The target is a CinA family protein from Pedobacter.

Target sequence: MEKQDVKINRDLIKEVASLLIKSELTIAFVESATGGRLTGEFSMVKNAGKFLRGGLVCYNAKLKEEILKVPHKLIKKFTPESAEVTEAMAIALSDYIDASIHVAVTGLPAPGGSETGEKPVGTMFISAVKGKKLVFSDRILFNGDPEQIVIQTINHCAILLSEISF

Starting binder: QISKGRQAVTAYFALQKLPKDDEDLSWDLVEAMMEDENFGNLDGIKDIKFPEELIEKYSEEQLDEVLQEVYDFYN

Here is the predicted structure of the unmutated complex.
Amino acid sequence: MEKQDVKINRDLIKEVASLLIKSELTIAFVESATGGRLTGEFSMVKNAGKFLRGGLVCYNAKLKEEILKVPHKLIKKFTPESAEVTEAMAIALSDYIDASIHVAVTGLPAPGGSETGEKPVGTMFISAVKGKKLVFSDRILFNGDPEQIVIQTINHCAILLSEISF
Amino acid sequence: QISKGRQAVTAYFALQKLPKDDEDLSWDLVEAMMEDENFGNLDGIKDIKFPEELIEKYSEEQLDEVLQEVYDFYN
């Protein structure tokens, strides 16, 4: 009744993969709140090795600083789950993993974190960079339990990727 | 509609491409940029003026390239 029945849109992920392969583009992900599942769903597509470079899971906020070298002051100023930090993670990933497109995801799929009235549970941030240009940056509020929020985030990321100019 | 915060992130990474032996200077420049009333509006970003003590290390041309990179990132 109050729960949504959401599924990973694997057909859309296959479509994105086909577009990437046809365009000879590669992709890399860095994830916090999605825990590696975004990368995992793309990795299960046939011929994933032709487009998927890999990903990092920077789940604990310290790893955004320690691995990706996102400045501590930026994370303190904007919080670890923010459009600013998510965009910084996408930019920083390009220095770590060579790929055509770099995607970052942060957010709050479950209670007990840094949620506020302005940034409630269900708030997710998705950013992508291609070369030296931003291709999308989005803040979305999803409803559901933590897995439903993660699934909707992955599906939304696939939608955004399918809409970029290849 | 790009927030000051997002522009500050982009500016920081652009500044990090300049000589790296002074990472505190990169952040000082970002803080100075955020205080400029033209910062936060991409149409006005080219009119930002850096404090003189911060630009002694970098040429005007180097700093103009940073601002152009921030503009180009979003356009």

All structures and outcomes here came from computational prediction rather than measurement, so real binding may differ.

## Design 1

The predicted verdict on Y12E/K17H/D72A/Y74W was greatly reduced binding. In the template (the best design so far, here the starting binder), Tyr12 rested on the target's Pro71, and Tyr74 hydrogen-bonded to the target's Glu87 while touching Leu134. Binder Lys17 sat near a like charge, the target's Lys132, and binder Asp72 only grazed Lys133.

The variant had no reliable pose. Losing the two tyrosines may have outweighed any relief of charge repulsion, but the four mutations could not be separated.

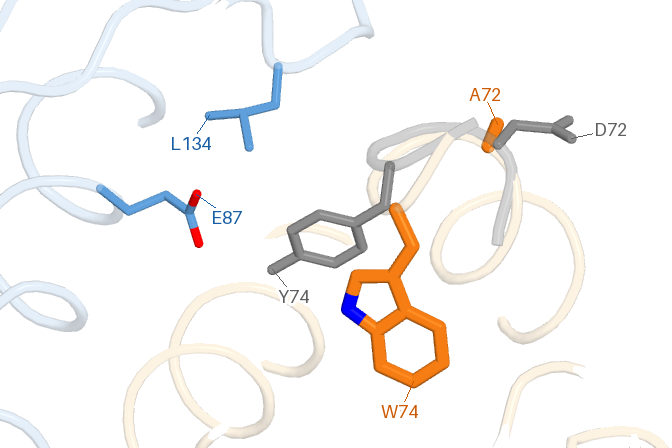
Y74W and D72A, overlaid on the template's pose, are shown with target Glu87 and Leu134 (old side chains gray, new ones orange, target residues blue). These views use one predicted model apiece and draw its polar contacts as dashes; only those that persist from model to model count as bonds in the text.

## Design 2

Following R6F/Y74F, predicted binding was sharply reduced. Arg6, in the binder's first helix, had formed a salt bridge with the target's Glu87 and lain against Ala83 and Glu84. Phe6 instead leaned on target Glu87, Ile91 and Leu134, while Phe74 kept no steady contact.

The pose shifted, and a new salt bridge from binder Asp28 to target Lys73 did not make up the loss. Phenylalanine has neither a charge nor a hydroxyl, so stripping Glu87 of both polar partners was a plausible cause.

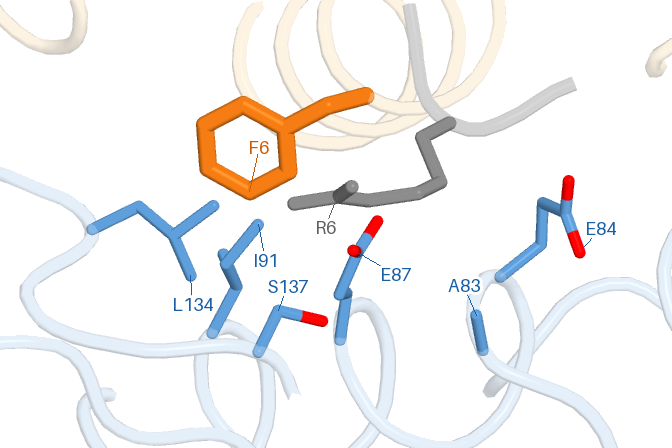
R6F is shown with target residues including Glu84, Glu87, Ile91 and Leu134.

## Design 3

The R6E/Y12F/F13Y/K17L variant was predicted to bind far less strongly. It could not be placed with confidence. Glu6 put a negative charge where arginine had faced the target's acidic Glu84 and Glu87. Binder Phe13 had covered the target's Ala88, Ile91 and Ala92, a nonpolar patch with little to offer a tyrosine hydroxyl. Either mutation could have hurt, and the effects of the other two were unknown.

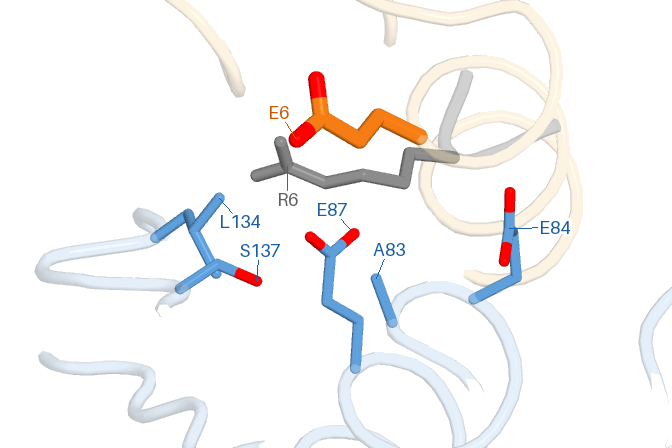
R6E is shown with target residues including Ala83, Glu84 and Glu87.

## Design 4

Carrying S3L/R6F/V9A/T10G, the binder was expected to attach much less firmly. No dependable pose emerged. Binder Ser3 and Thr10 had only brushed the target, but Val9 had nestled against the target's Leu74, Glu84 and Ala88. Alanine would fill less of that space, glycine tends to destabilize a helix, and the Arg6 salt bridge was again removed.

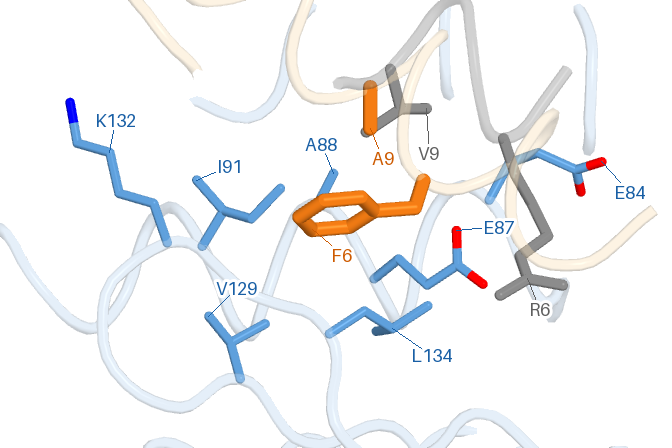
R6F and V9A are shown with target residues including Glu84, Glu87, Ala88 and Ile91.

## Design 5

With R6H/F13I, the binder ranked far below the template in predicted binding. Its placement was uncertain. Histidine is shorter than arginine and mostly neutral, so it was probably a poor partner for the target's Glu87. Isoleucine kept binder position 13 hydrophobic, but lacked the broad ring that had spanned the target's Ala88, Ile91 and Ala92.

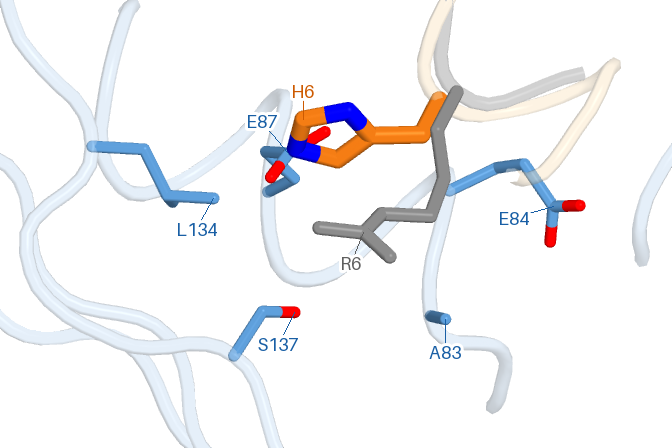
R6H, overlaid on the template's pose, is shown with target residues including Ala83, Glu84 and Glu87.

## Design 6

For V9F/Y12F/K17E/W27Y, the computed verdict was much weaker binding. No trustworthy pose was found, although Arg6 was intact. Phe9 may have been too bulky for valine's spot, and Tyr27 offered a smaller ring where the tryptophan of the binder's second helix had lain on target Lys73 and Leu74. Glu17 might in principle attract the target's Lys132, but no benefit showed in this combination.

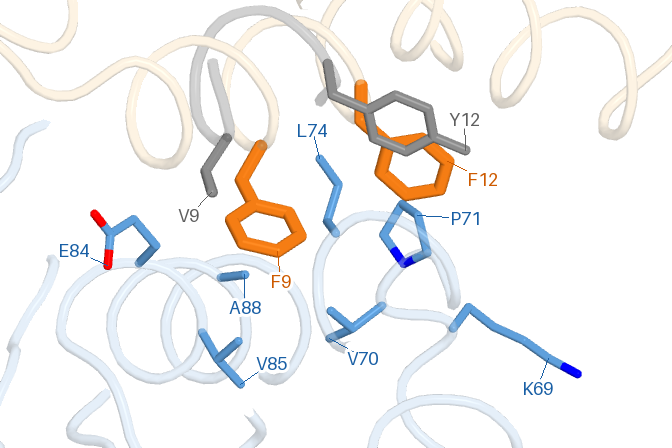
V9F and Y12F are shown with target residues including Pro71, Leu74, Glu84 and Ala88.

## Design 7

After R6Y/D72E, modelled binding dropped steeply. Tyr6 touched the target's Glu87 and Leu134 and hydrogen-bonded to the Leu134 backbone, but the salt bridge was gone. Binder Phe73, in the last helix, also lost its contacts with target Glu87, Val129 and Lys133. Glu72 merely skimmed Lys133, as aspartate had, which made position 6 the likelier culprit.

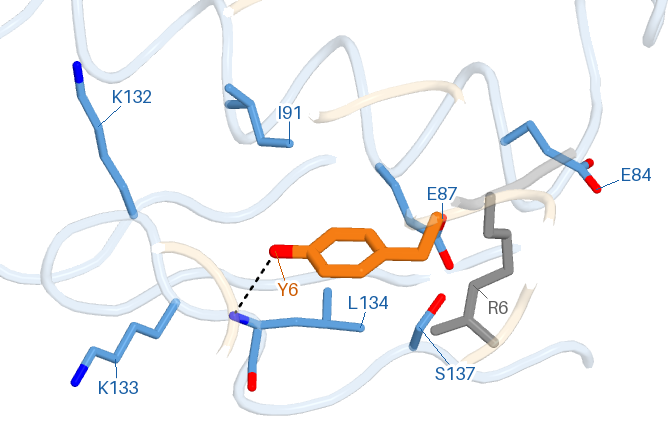
R6Y is shown with target residues including Glu87, Ile91 and Leu134.

## Design 8

The G5Q/F13L/W27D/M34D variant was expected to bind much more weakly. The model could not settle on a pose. Binder Gly5 had hardly touched the target, whereas Trp27 and Met34 had lain along the target's Lys73, Leu74 and Lys77. Aspartates might seem to suit those lysines, but they give up the nonpolar surface that can cover a leucine or a lysine's carbon chain. F13L removed another interface ring at the same time.

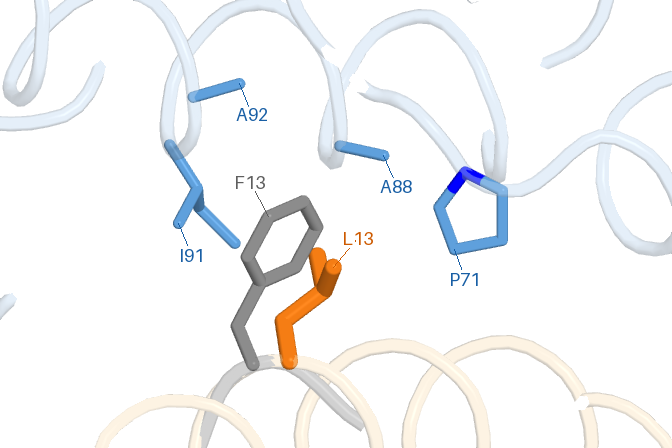
F13L is shown with target Pro71, Ala88, Ile91 and Ala92.

## Design 9

Bearing S3K/V9Y/Y12W/F73E, the binder was predicted to hold on far less firmly. It had no convincing pose. Phe73 had been the binder's most widely connected residue, touching the target's Glu87, Ile91, Val129, Lys132, Lys133 and Leu134, with a backbone-to-backbone hydrogen bond to Leu134. Glutamate probably suited that largely nonpolar site badly, and the larger side chains at 9 and 12 may have added crowding.

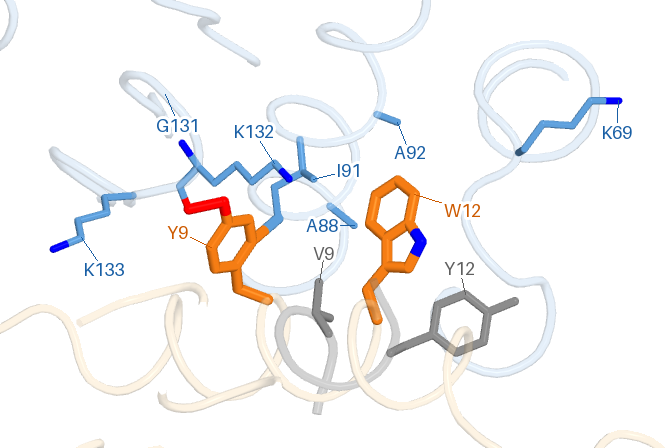
V9Y and Y12W are shown with target residues including Lys69, Ala88, Ile91 and Ala92.

## Design 10

R6K/F73V left the binder far behind the template in predicted binding. Its position on the target was unresolved. Lysine kept the charge but lacks arginine's flat group of hydrogen-bond donors for pairing with target Glu87. Valine was probably too short to span the site Phe73 had filled. Because the mutations came together, this did not show that lysine alone was inadequate.

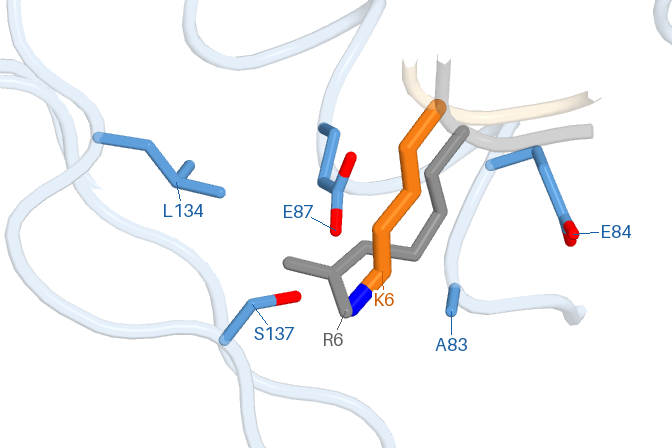
R6K is shown with target residues including Ala83, Glu84 and Glu87.

## Design 11

The prediction for G5F/R6H/V9Y/Y74L was heavily reduced binding. No reliable pose was obtained. The target's Glu87 was left without either the arginine or the tyrosine hydroxyl that had bonded to it. Large rings also replaced the small Gly5 and Val9, which may have held the binder's first helix away from the target.

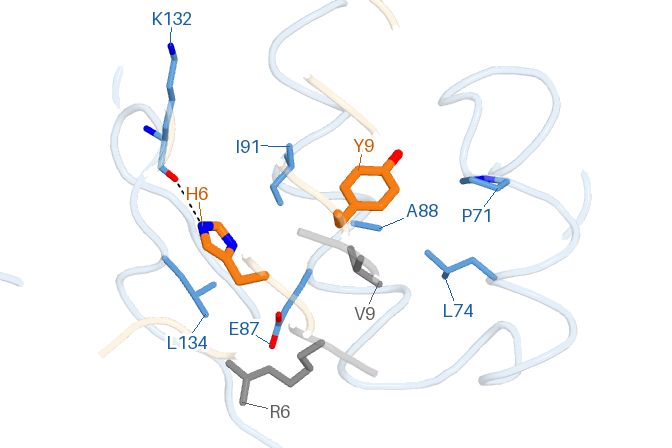
V9Y and R6H are shown with target residues including Leu74, Glu87 and Ala88.

## Design 12

Following Y12M/F73Y, predicted binding was reduced. Met12 kept the contact with target Pro71 and added Leu74. Tyr73 touched the same target residues as phenylalanine had and hydrogen-bonded to Glu87, but its backbone bond to Leu134 disappeared, and binder Tyr74 no longer packed against Glu87. Those losses may have outweighed the gains, though neither mutation was isolated.

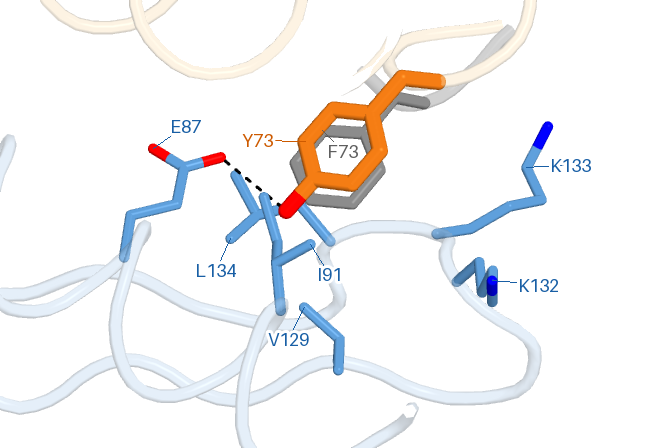
F73Y is shown with target Glu87, Ile91, Val129, Lys132, Lys133 and Leu134.

## Design 13

The R6H/D72G/Y74L/N75F variant was computed to bind far less tightly. It gave no credible pose. As in design 11, both polar partners of target Glu87 were replaced. Binder Asp72 and Asn75 had only brushed the target's Lys133, although glycine at 72 could have loosened the helix carrying Phe73.

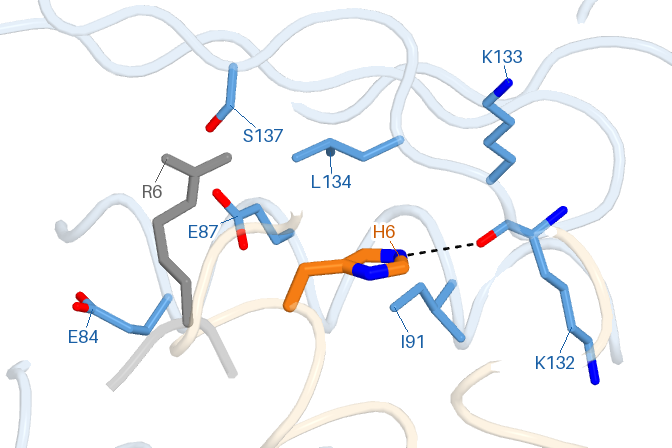
R6H is shown with target residues including Glu84, Glu87 and Leu134.

## Design 14

Carrying E65K/F73Y, the binder was predicted to attach more firmly. Position 65, in the binder's last helix, made no steady target contact before or after. This time Tyr73 kept the backbone bond to target Leu134 and still touched Ile91, Val129 and Lys133, though not Glu87 or Lys132.

Binder Tyr74 lost its hold on Glu87. Meanwhile, binder Trp27 extended onto target Pro71 and Phe78, and Asp28 formed a salt bridge with target Lys73. These gains may have helped, but F73Y had also appeared in design 12, so tyrosine itself could not be credited. This design became the template.

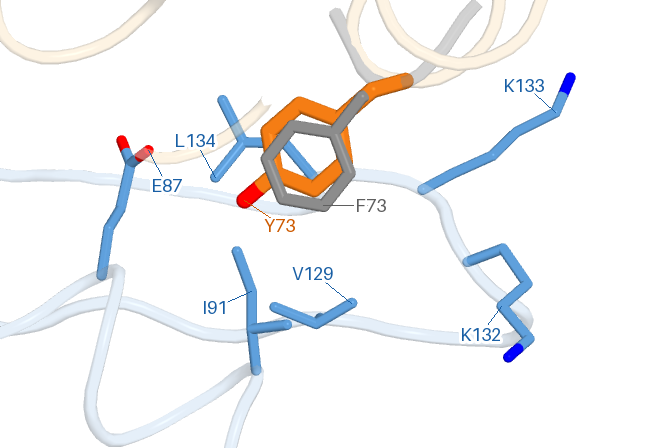
F73Y is shown among target residues including Ile91, Val129, Lys133 and Leu134.

## Design 15

With D43E/D47K/E56K/Y73F, the binder ranked above the new template in predicted binding. The restored Phe73 regained target Glu87 and Lys132 and kept its backbone bond, while binder Tyr74 recovered its hydrogen bond and packing with Glu87.

The other mutations, in the binder's third and fourth helices, made no steady target contact, so any contribution they made was not explained by contacts. All four mutations were carried forward.

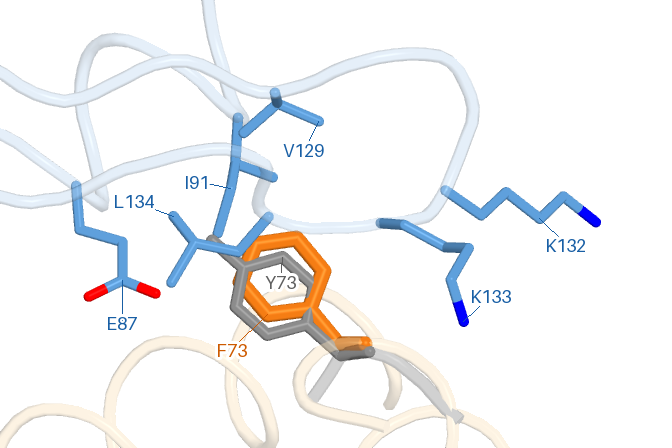
Y73F is shown with target Glu87, Ile91, Val129, Lys132, Lys133 and Leu134.

## The resulting binder

Design 15 was the best overall, with a confidently modelled interface and far better predicted binding than the start.

Final sequence: QISKGRQAVTAYFALQKLPKDDEDLSWDLVEAMMEDENFGNLEGIKKIKFPEELIKKYSEEQLDKVLQEVYDFYN

It differed from the start only by D43E/D47K/E56K/E65K, all away from the interface. Swapping three acids for lysines may have eased repulsion within this acidic binder or with the target's glutamates, but that was not tested separately.

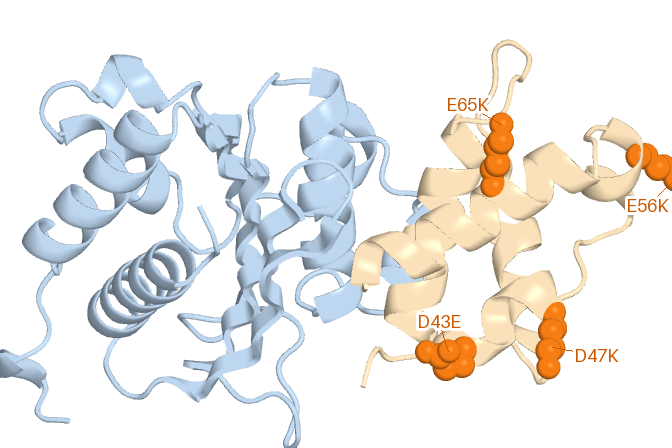
The whole final complex is shown with the target pale blue, the binder pale orange and the side chains that differ from the start as orange spheres.

## What the predictions favored

The predictions favored polar partners for the target's Glu87: arginine at binder position 6 and tyrosine at 74. Every design that replaced Arg6 fared far worse, though each carried other mutations too.

Nonpolar packing supplied much of the rest. The favored binder had a compact Val9 against target Leu74 and Ala88, Tyr12 on Pro71, and Phe13 across Ala88, Ile91 and Ala92. Position 73 appeared to need an aromatic ring against target Ile91, Val129 and Leu134, ideally with the backbone bond to Leu134 intact. Phenylalanine was in the best design, and tyrosine was tolerated.

On the binder's second helix, Trp27 and Met34 provided packing, while Asp28 and Glu31 formed salt bridges with target Lys73 and Lys77, respectively.

The predictions argued against combinations that put acids in place of packing residues, resized Val9, replaced Phe13 or removed the salt bridge to Glu87. They favored preserving this interface and making the binder's other surfaces less acidic.